Engineer: A tryptophan in a loop stands out in this otherwise helical site, which belongs to a PE domain-containing protein from Thermomonosporaceae.

The target sequence is: MSDYRIQAQSMRTAASELERAGERLAEQWKAMLAAVQGMGEPWGSDDIGMLIGMSYKAIEAQADESLTGVAEELGAMAEGLRRAADNHQKAEEKNIKAVSTVYRNG

The starting minibinder, 67 residues long, is: EEKLYRIVSELREKFAGIKKYYSDKIAAKSPEESKEYEIWFDSITNKILDMADEVVDAVGKIVKIVS

Co-folded model of the target and the binder:
């Protein structure tokens, strides 16, 4: 008998760690946004200040798009791992039920 | 995992494009402020790229555990 419970639990643990990695990324991104706001805008020119502001908005838009893509990929990987763990558990439950039926009848 | 690496690589390329575009426009007004802008830009984008690299590394360790 292989360690099917350990293998299924390992898959669920990996899924949870993938979700936690996504949560850490979101937390770090939020902290970085706050840190940028805390640095202020040391650029005193209206024209140059506007260019810096537009540059920041471009950075934010690109980072937000890319980090969203990472989060989606992490979610897909976590879902796949949980589905695989469920399939392993269902296969083992079918085998356990078959054994239990024979035992009860005997 | 290949998708995560590709996403991060594309982000790096887009940051480089944004940096060049606005650095050139700022330099036309003030070369000194363009240098300060580049330092500021690198500080922010390097932190973002470091976060993304940490995620890719963590995913690699997780995949190794499952495999």
């Amino acid at each position: 008998m292989s360690d099917y419970r350990i293998q299924a639990q390992s898959m669920r643990t990996a899924a949870s760690e993938l979700e936690r990695a996504g949560e850490r990324l979101a937390e770090q991104w939020k902290a970085m946004l706050a840190a940028v706001q805390g640095m202020g805008e040391p650029w005193g020119s209206d024209d140059i200040g506007m260019l810096i502001g537009m540059s920041y908005k471009a950075i934010e838009a690109q980072a937000d798009e890319s980090l969203t893509g990472v989060a989606e990929e992490l979610g897909a990987m976590a879902e796949g791992l949980r589905r695989a763990a469920d399939n392993h558990q269902k296969a083992e439950e079918k085998n356990i039920k078959a054994v239990s039926t024979v035992y009860r009848n005997g | 995992e290949e998708k995560l690496y590709r996403i991060v690589s594309e982000l790096r390329e887009k940051f480089a494009g944004i940096k060049k575009y606005y650095s050139d426009k700022i330099a036309a007004k003030s070369p000194e402020e363009s240098k300060e802008y580049e330092i500021w830009f690198d500080s922010i984008t390097n932190k973002i790229l470091d976060m993304a690299d940490e995620v890719v590394d963590a995913v690699g360790k997780i995949v190794k555990i499952v495999s």

Analyst: The binder lays two helices along that site. None of these designs has been made or assayed, so all structures and outcomes are predictions.

Engineer: What does E36K, in the binder's second helix, do to the starting design?

Analyst: It is predicted to be strongly deleterious. E36 only grazes the loop tryptophan, target W43, yet with lysine the binder cannot be placed reliably. Charge reversal may disturb this region, but so light a contact does not explain the loss. The starting design remains the reference, the best so far.

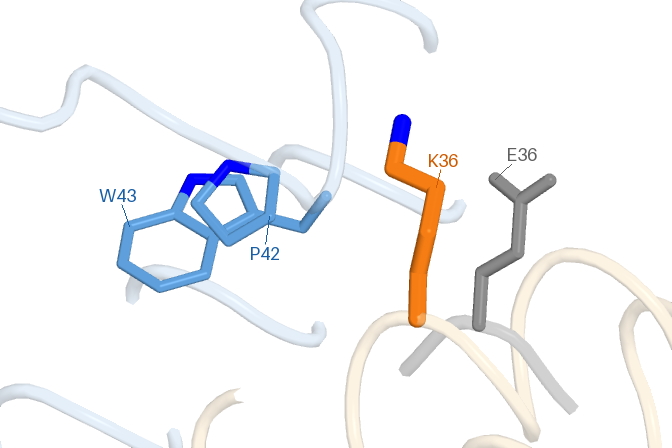
E36K beside target P42 and W43, with the old side chain in gray, the new one in orange and target residues in blue. Throughout, dashed lines are the polar contacts of just the one model drawn; only those that persist from model to model count as bonds in the text.

Engineer: How about L11R+I18V+I65Y?

Analyst: The modelled interface deteriorates, so the reference stays. In the first helix, R11 keeps leucine's packing against target Q62 and S66, adding a hydrogen bond to Q62 and a salt bridge to target E65. V18 still meets target A58, and Y65 gives the second helix a hydrogen bond to target S10. Binder I7, however, loses target V70. The new polar contacts may not repay the cost of shedding water, though no single substitution can be blamed.

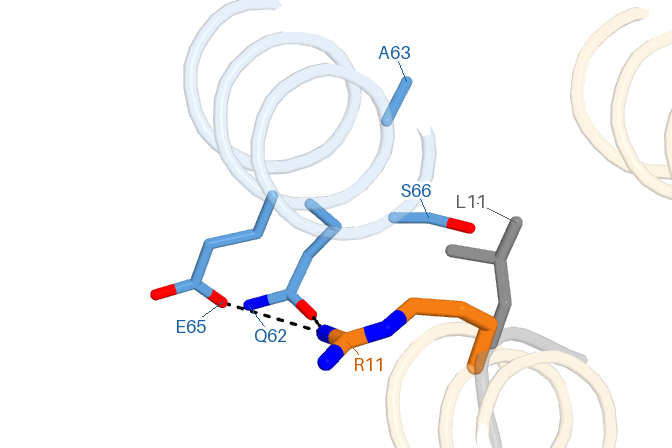
L11R with target Q62, A63, E65 and S66.

Engineer: And Y37F, in the second helix?

Analyst: It is predicted to be strongly beneficial, and this variant becomes the reference. Removing the hydroxyl ends a hydrogen bond to target S55, but the ring still rests there. Binder I26, I44 and M51 gain packing against target I48, I59 and L25 respectively, while binder K29 leaves target L51. The hydrogen bond seems dispensable, and in this background the helices may settle better without it.

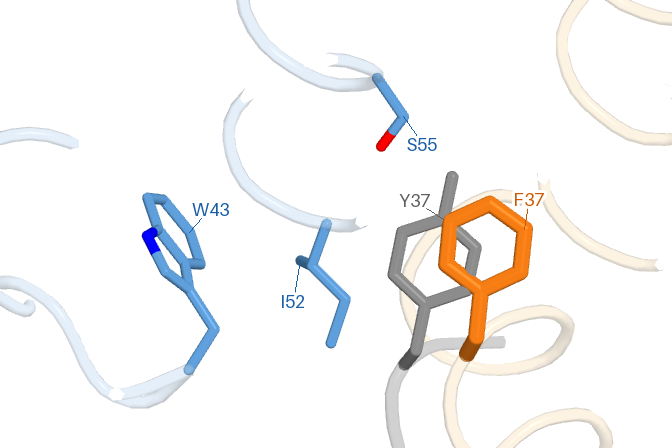
Y37F with target W43, I52 and S55.

Engineer: What happens with V55A+I65R, further along that helix?

Analyst: The modelled interface improves, and both substitutions carry forward. A55 retains target L25 but gives up target L74, which binder V59 picks up. Where isoleucine has no lasting contact, R65 forms a salt bridge with target E17, and another appears between binder E54 and target R24. Charge pairing beside the hydrophobic patch plausibly helps, although the two effects cannot be separated.

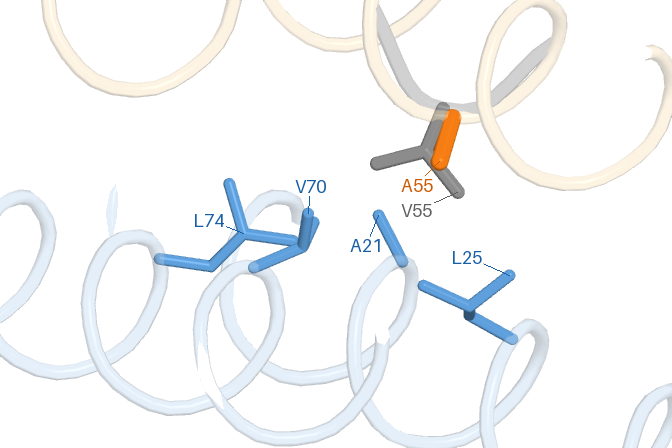
V55A with target A21, L25, V70 and L74.

Engineer: What about L11W+T45F?

Analyst: The modelled interface deteriorates sharply, leaving no dependable binding arrangement, and the pair is dropped. In the reference, L11 lies against target Q62 and S66, and T45 against target I59. Large rings may not fit where the helices approach so closely, but either substitution could be responsible.

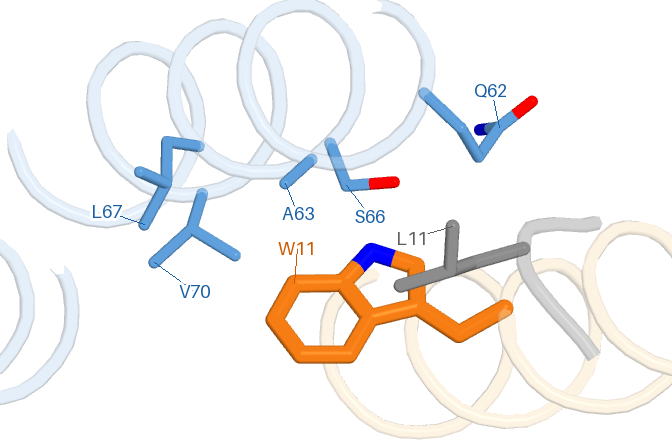
L11W with target Q62, A63, S66, L67 and V70.

Engineer: How does K3Y+L11S+V63W compare?

Analyst: It is predicted to be deleterious, so the reference holds. Y3 still touches target E73 but lacks lysine's salt bridge. S11 trades packing against target Q62 and S66 for a hydrogen bond to S66. W63 reaches target M77 and L81, well beyond valine, while binder L4 loses target L74 and binder E54 loses its salt bridge. Each variant replacing L11 fares worse, which suggests that a medium hydrophobic side chain suits it, though none changes it alone.

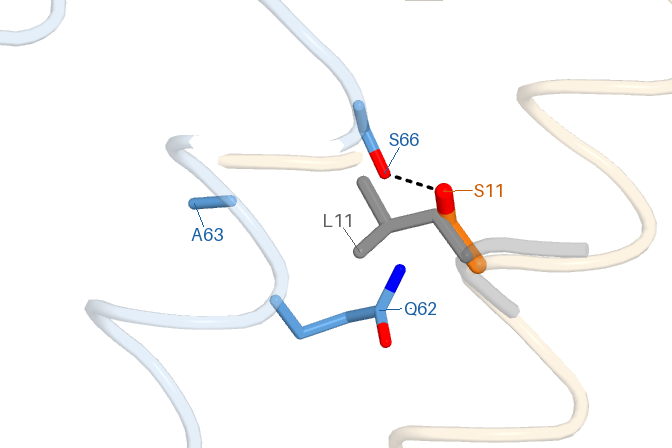
L11S with target Q62, A63 and S66.

Engineer: And K47V+V59Y+I62Y, all in the second helix?

Analyst: That set is predicted to be neutral and is not kept. Position 47 only brushes target M32 either way. Y59 keeps target M77 but loses L18 and L74, and Y62 keeps target A14 and E17 but loses L18. New packing of binder L4 on target M77 and binder I48 on target L67 may compensate.

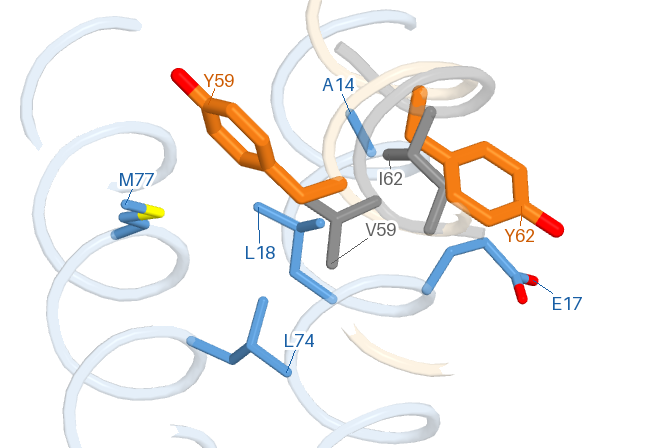
I62Y and V59Y with target A14, E17, L18, L74 and M77.

Engineer: What does E1M+F37Y+V59A do?

Analyst: The modelled interface improves, making this the reference. At the binder's N-terminus, M1 settles against target M77, which glutamate scarcely reaches. Y37 restores the hydrogen bond to target S55. A59 largely withdraws from target L18, L74 and M77, while binder L4, W40 and V66 gain target M77, I59 and A14 respectively, and binder I44 loses I59. Since phenylalanine alone is favored at 37 in the earlier background, the gain may come from the other substitutions, but nothing isolates them.

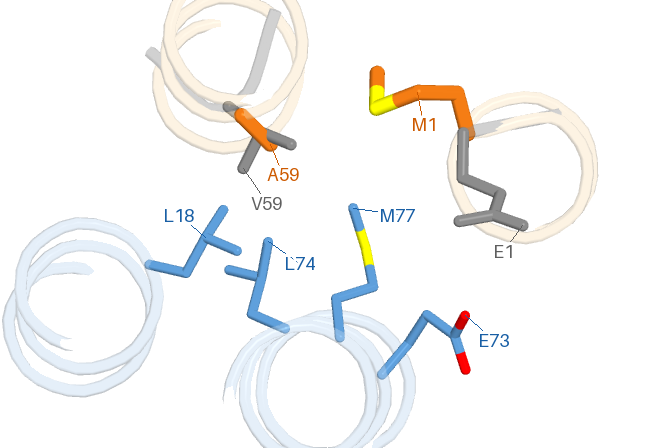
V59A and E1M with target L18, E73, L74 and M77.

Engineer: How about K29N+M51V+V63L?

Analyst: The predicted effect is neutral, and the reference stands. N29, ending the first helix, loses lysine's salt bridge to target D47 and most of its packing. V51 keeps target Q28 and exchanges target W29 for L25 and M32, while L63 makes fuller contact with target M77. Gains and losses may cancel.

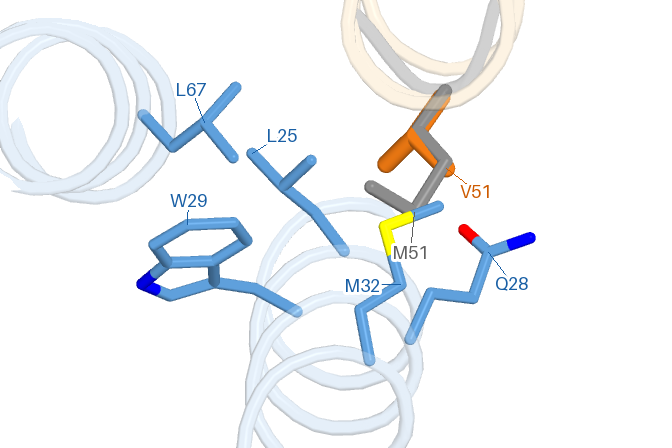
M51V with target L25, Q28, W29, M32 and L67.

Engineer: And F15Y, in the first helix?

Analyst: The modelled interface is about as good as before, so F15 stays. Tyrosine preserves packing against target I59, adds target Q62, and hydrogen bonds to the target backbone at I59 and A63. Those bonds may merely replace the ones its hydroxyl would make with water.

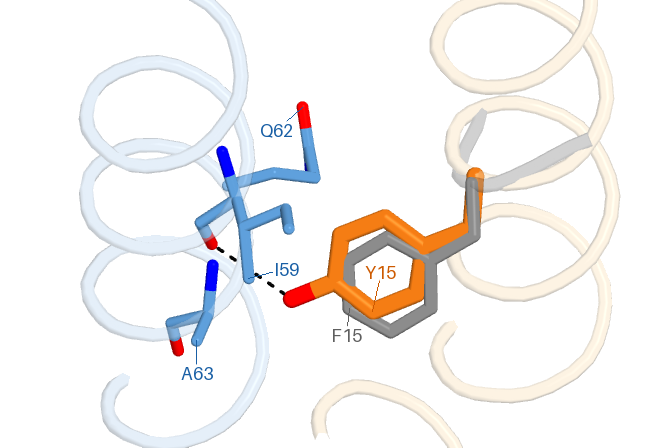
F15Y with target I59, Q62 and A63.

Engineer: What comes of K25E+Y37F+M51F?

Analyst: Together they are predicted to be neutral, and none is retained. E25 lies against target L51 as lysine does. F37 again drops the hydrogen bond to target S55, and F51 swaps target W29 for M32. The large benefit of Y37F alone does not recur. Either its companions offset it or it depends on the background, and the contacts do not settle which.

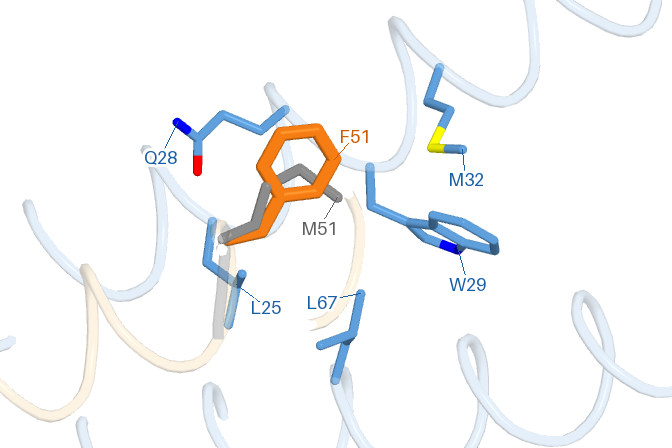
M51F with target L25, Q28, W29, M32 and L67.

Engineer: What about I18S+S30W?

Analyst: The modelled interface holds level, with no change of reference. S18 gives up isoleucine's packing against target A58 and I59 for a hydrogen bond to target Q62. In the binder's connecting loop, W30 covers target D47 and I48, where serine hardly reaches, but binder K29 stops packing against both. The ring seems to replace existing contact more than add to it.

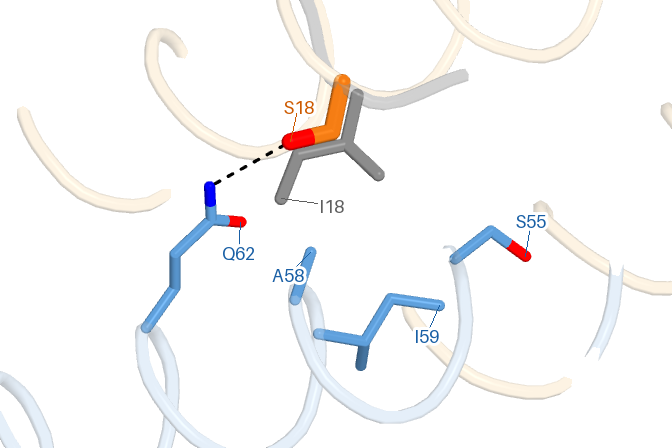
I18S with target S55, A58, I59 and Q62.

Engineer: How does S34A+E54G+K64D fare?

Analyst: This second-helix variant is predicted to be neutral and is set aside. Positions 34 and 64 have no persistent target contact before or after. G54 removes the salt bridge to target R24, suggesting that this pairing is not essential.

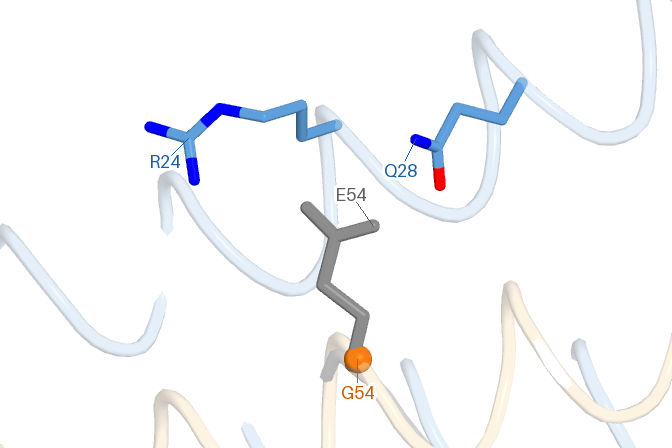
E54G with target R24 and Q28.

Engineer: And E33L+M51N+R65N?

Analyst: The prediction is neutral, leaving the reference in place. L33 meets target I48 as glutamate does. N51 keeps target Q28 but loses W29, and N65 forfeits the salt bridge to target E17. The contacts do not explain why these losses cost so little, and they caution against crediting R65 alone for the earlier gain.

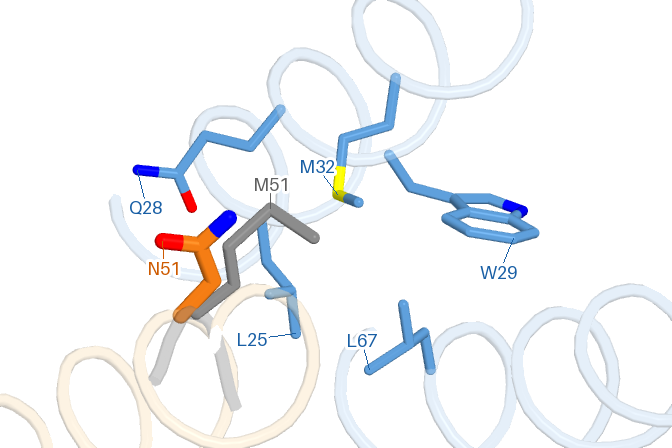
M51N with target L25, Q28, W29, M32 and L67.

Engineer: What does F41S do?

Analyst: The modelled interface neither improves nor deteriorates appreciably, so F41 remains. Serine loses the ring's contact with target I59, as does neighboring binder W40, while binder F15 gains target A63. Binder F15, I18 and T45 also surround I59, which may make this ring redundant.

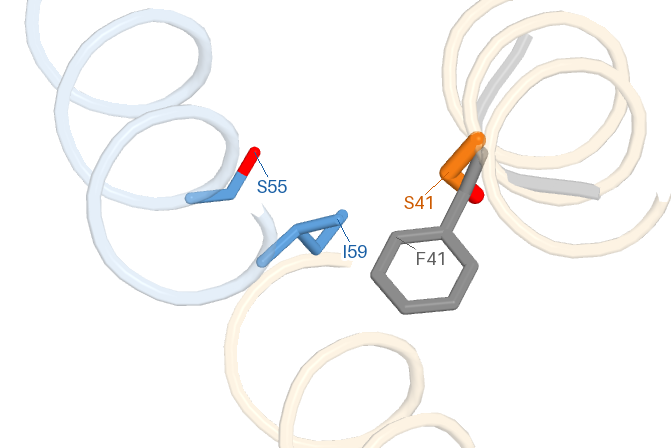
F41S with target S55 and I59.

Engineer: How about E33F?

Analyst: It is predicted to be neutral and is not adopted. Phenylalanine rests against target I48 just as glutamate and leucine do, and binder I44 gains target I59. This position near the start of the second helix appears to accept quite different side chains.

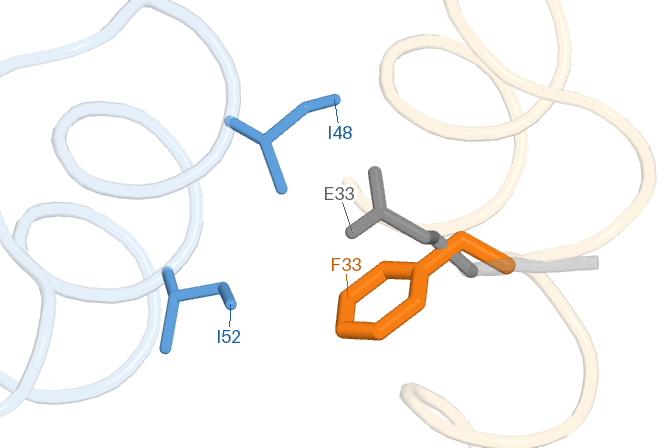
E33F with target I48 and I52.

Engineer: Which variant ranks highest overall?

Analyst: The one carrying E1M+V55A+V59A+I65R, with tyrosine at 37 as in the start. Its interface is confidently modelled and is predicted to be far better than the starting one.

Its sequence is: MEKLYRIVSELREKFAGIKKYYSDKIAAKSPEESKEYEIWFDSITNKILDMADEAVDAAGKIVKRVS

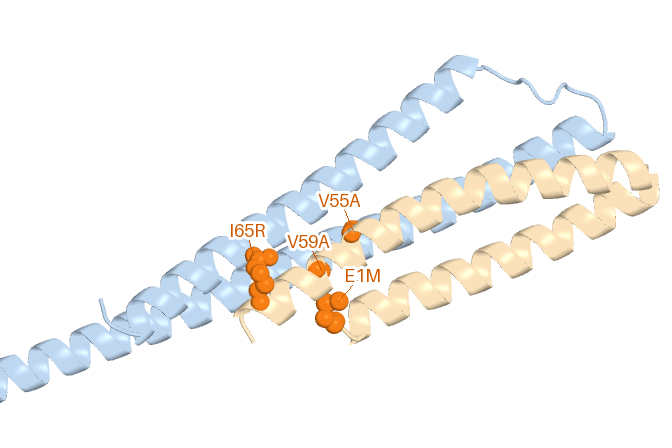
The whole final complex, with the target in pale blue, the binder in pale orange and side chains that differ from the start as orange spheres.

Engineer: What does this target want from a binder?

Analyst: The predictions favor a long, mostly hydrophobic face across both helices. On one side, binder M1, L4 and I7 cover the target from S66 to M77, L11 fits against target Q62 and S66, and F15, I18, Y22 and I26 follow the target from I59 back to I48. On the other, aromatic rings at binder 37 and 40 meet target S55 and the W43 region, binder I48 meets target W29 and M32, and binder I62 meets target A14 and L18. Several of these positions are never varied, so their roles rest on contacts alone.

Alanine at binder 55 and 59, methionine at 1 and arginine at 65 are favored in combinations. Phenylalanine at 37 is strongly favored in one background only. Salt bridges to target E17, R24 and D47 each look dispensable, and binder 33, 41 and 51 tolerate varied chemistry.

The predictions argue against lysine at binder 36 and, less directly, against charged, tiny or bulky replacements for L11 or a large ring at 45. They give little reason to trade well-fitted packing for extra hydrogen bonds.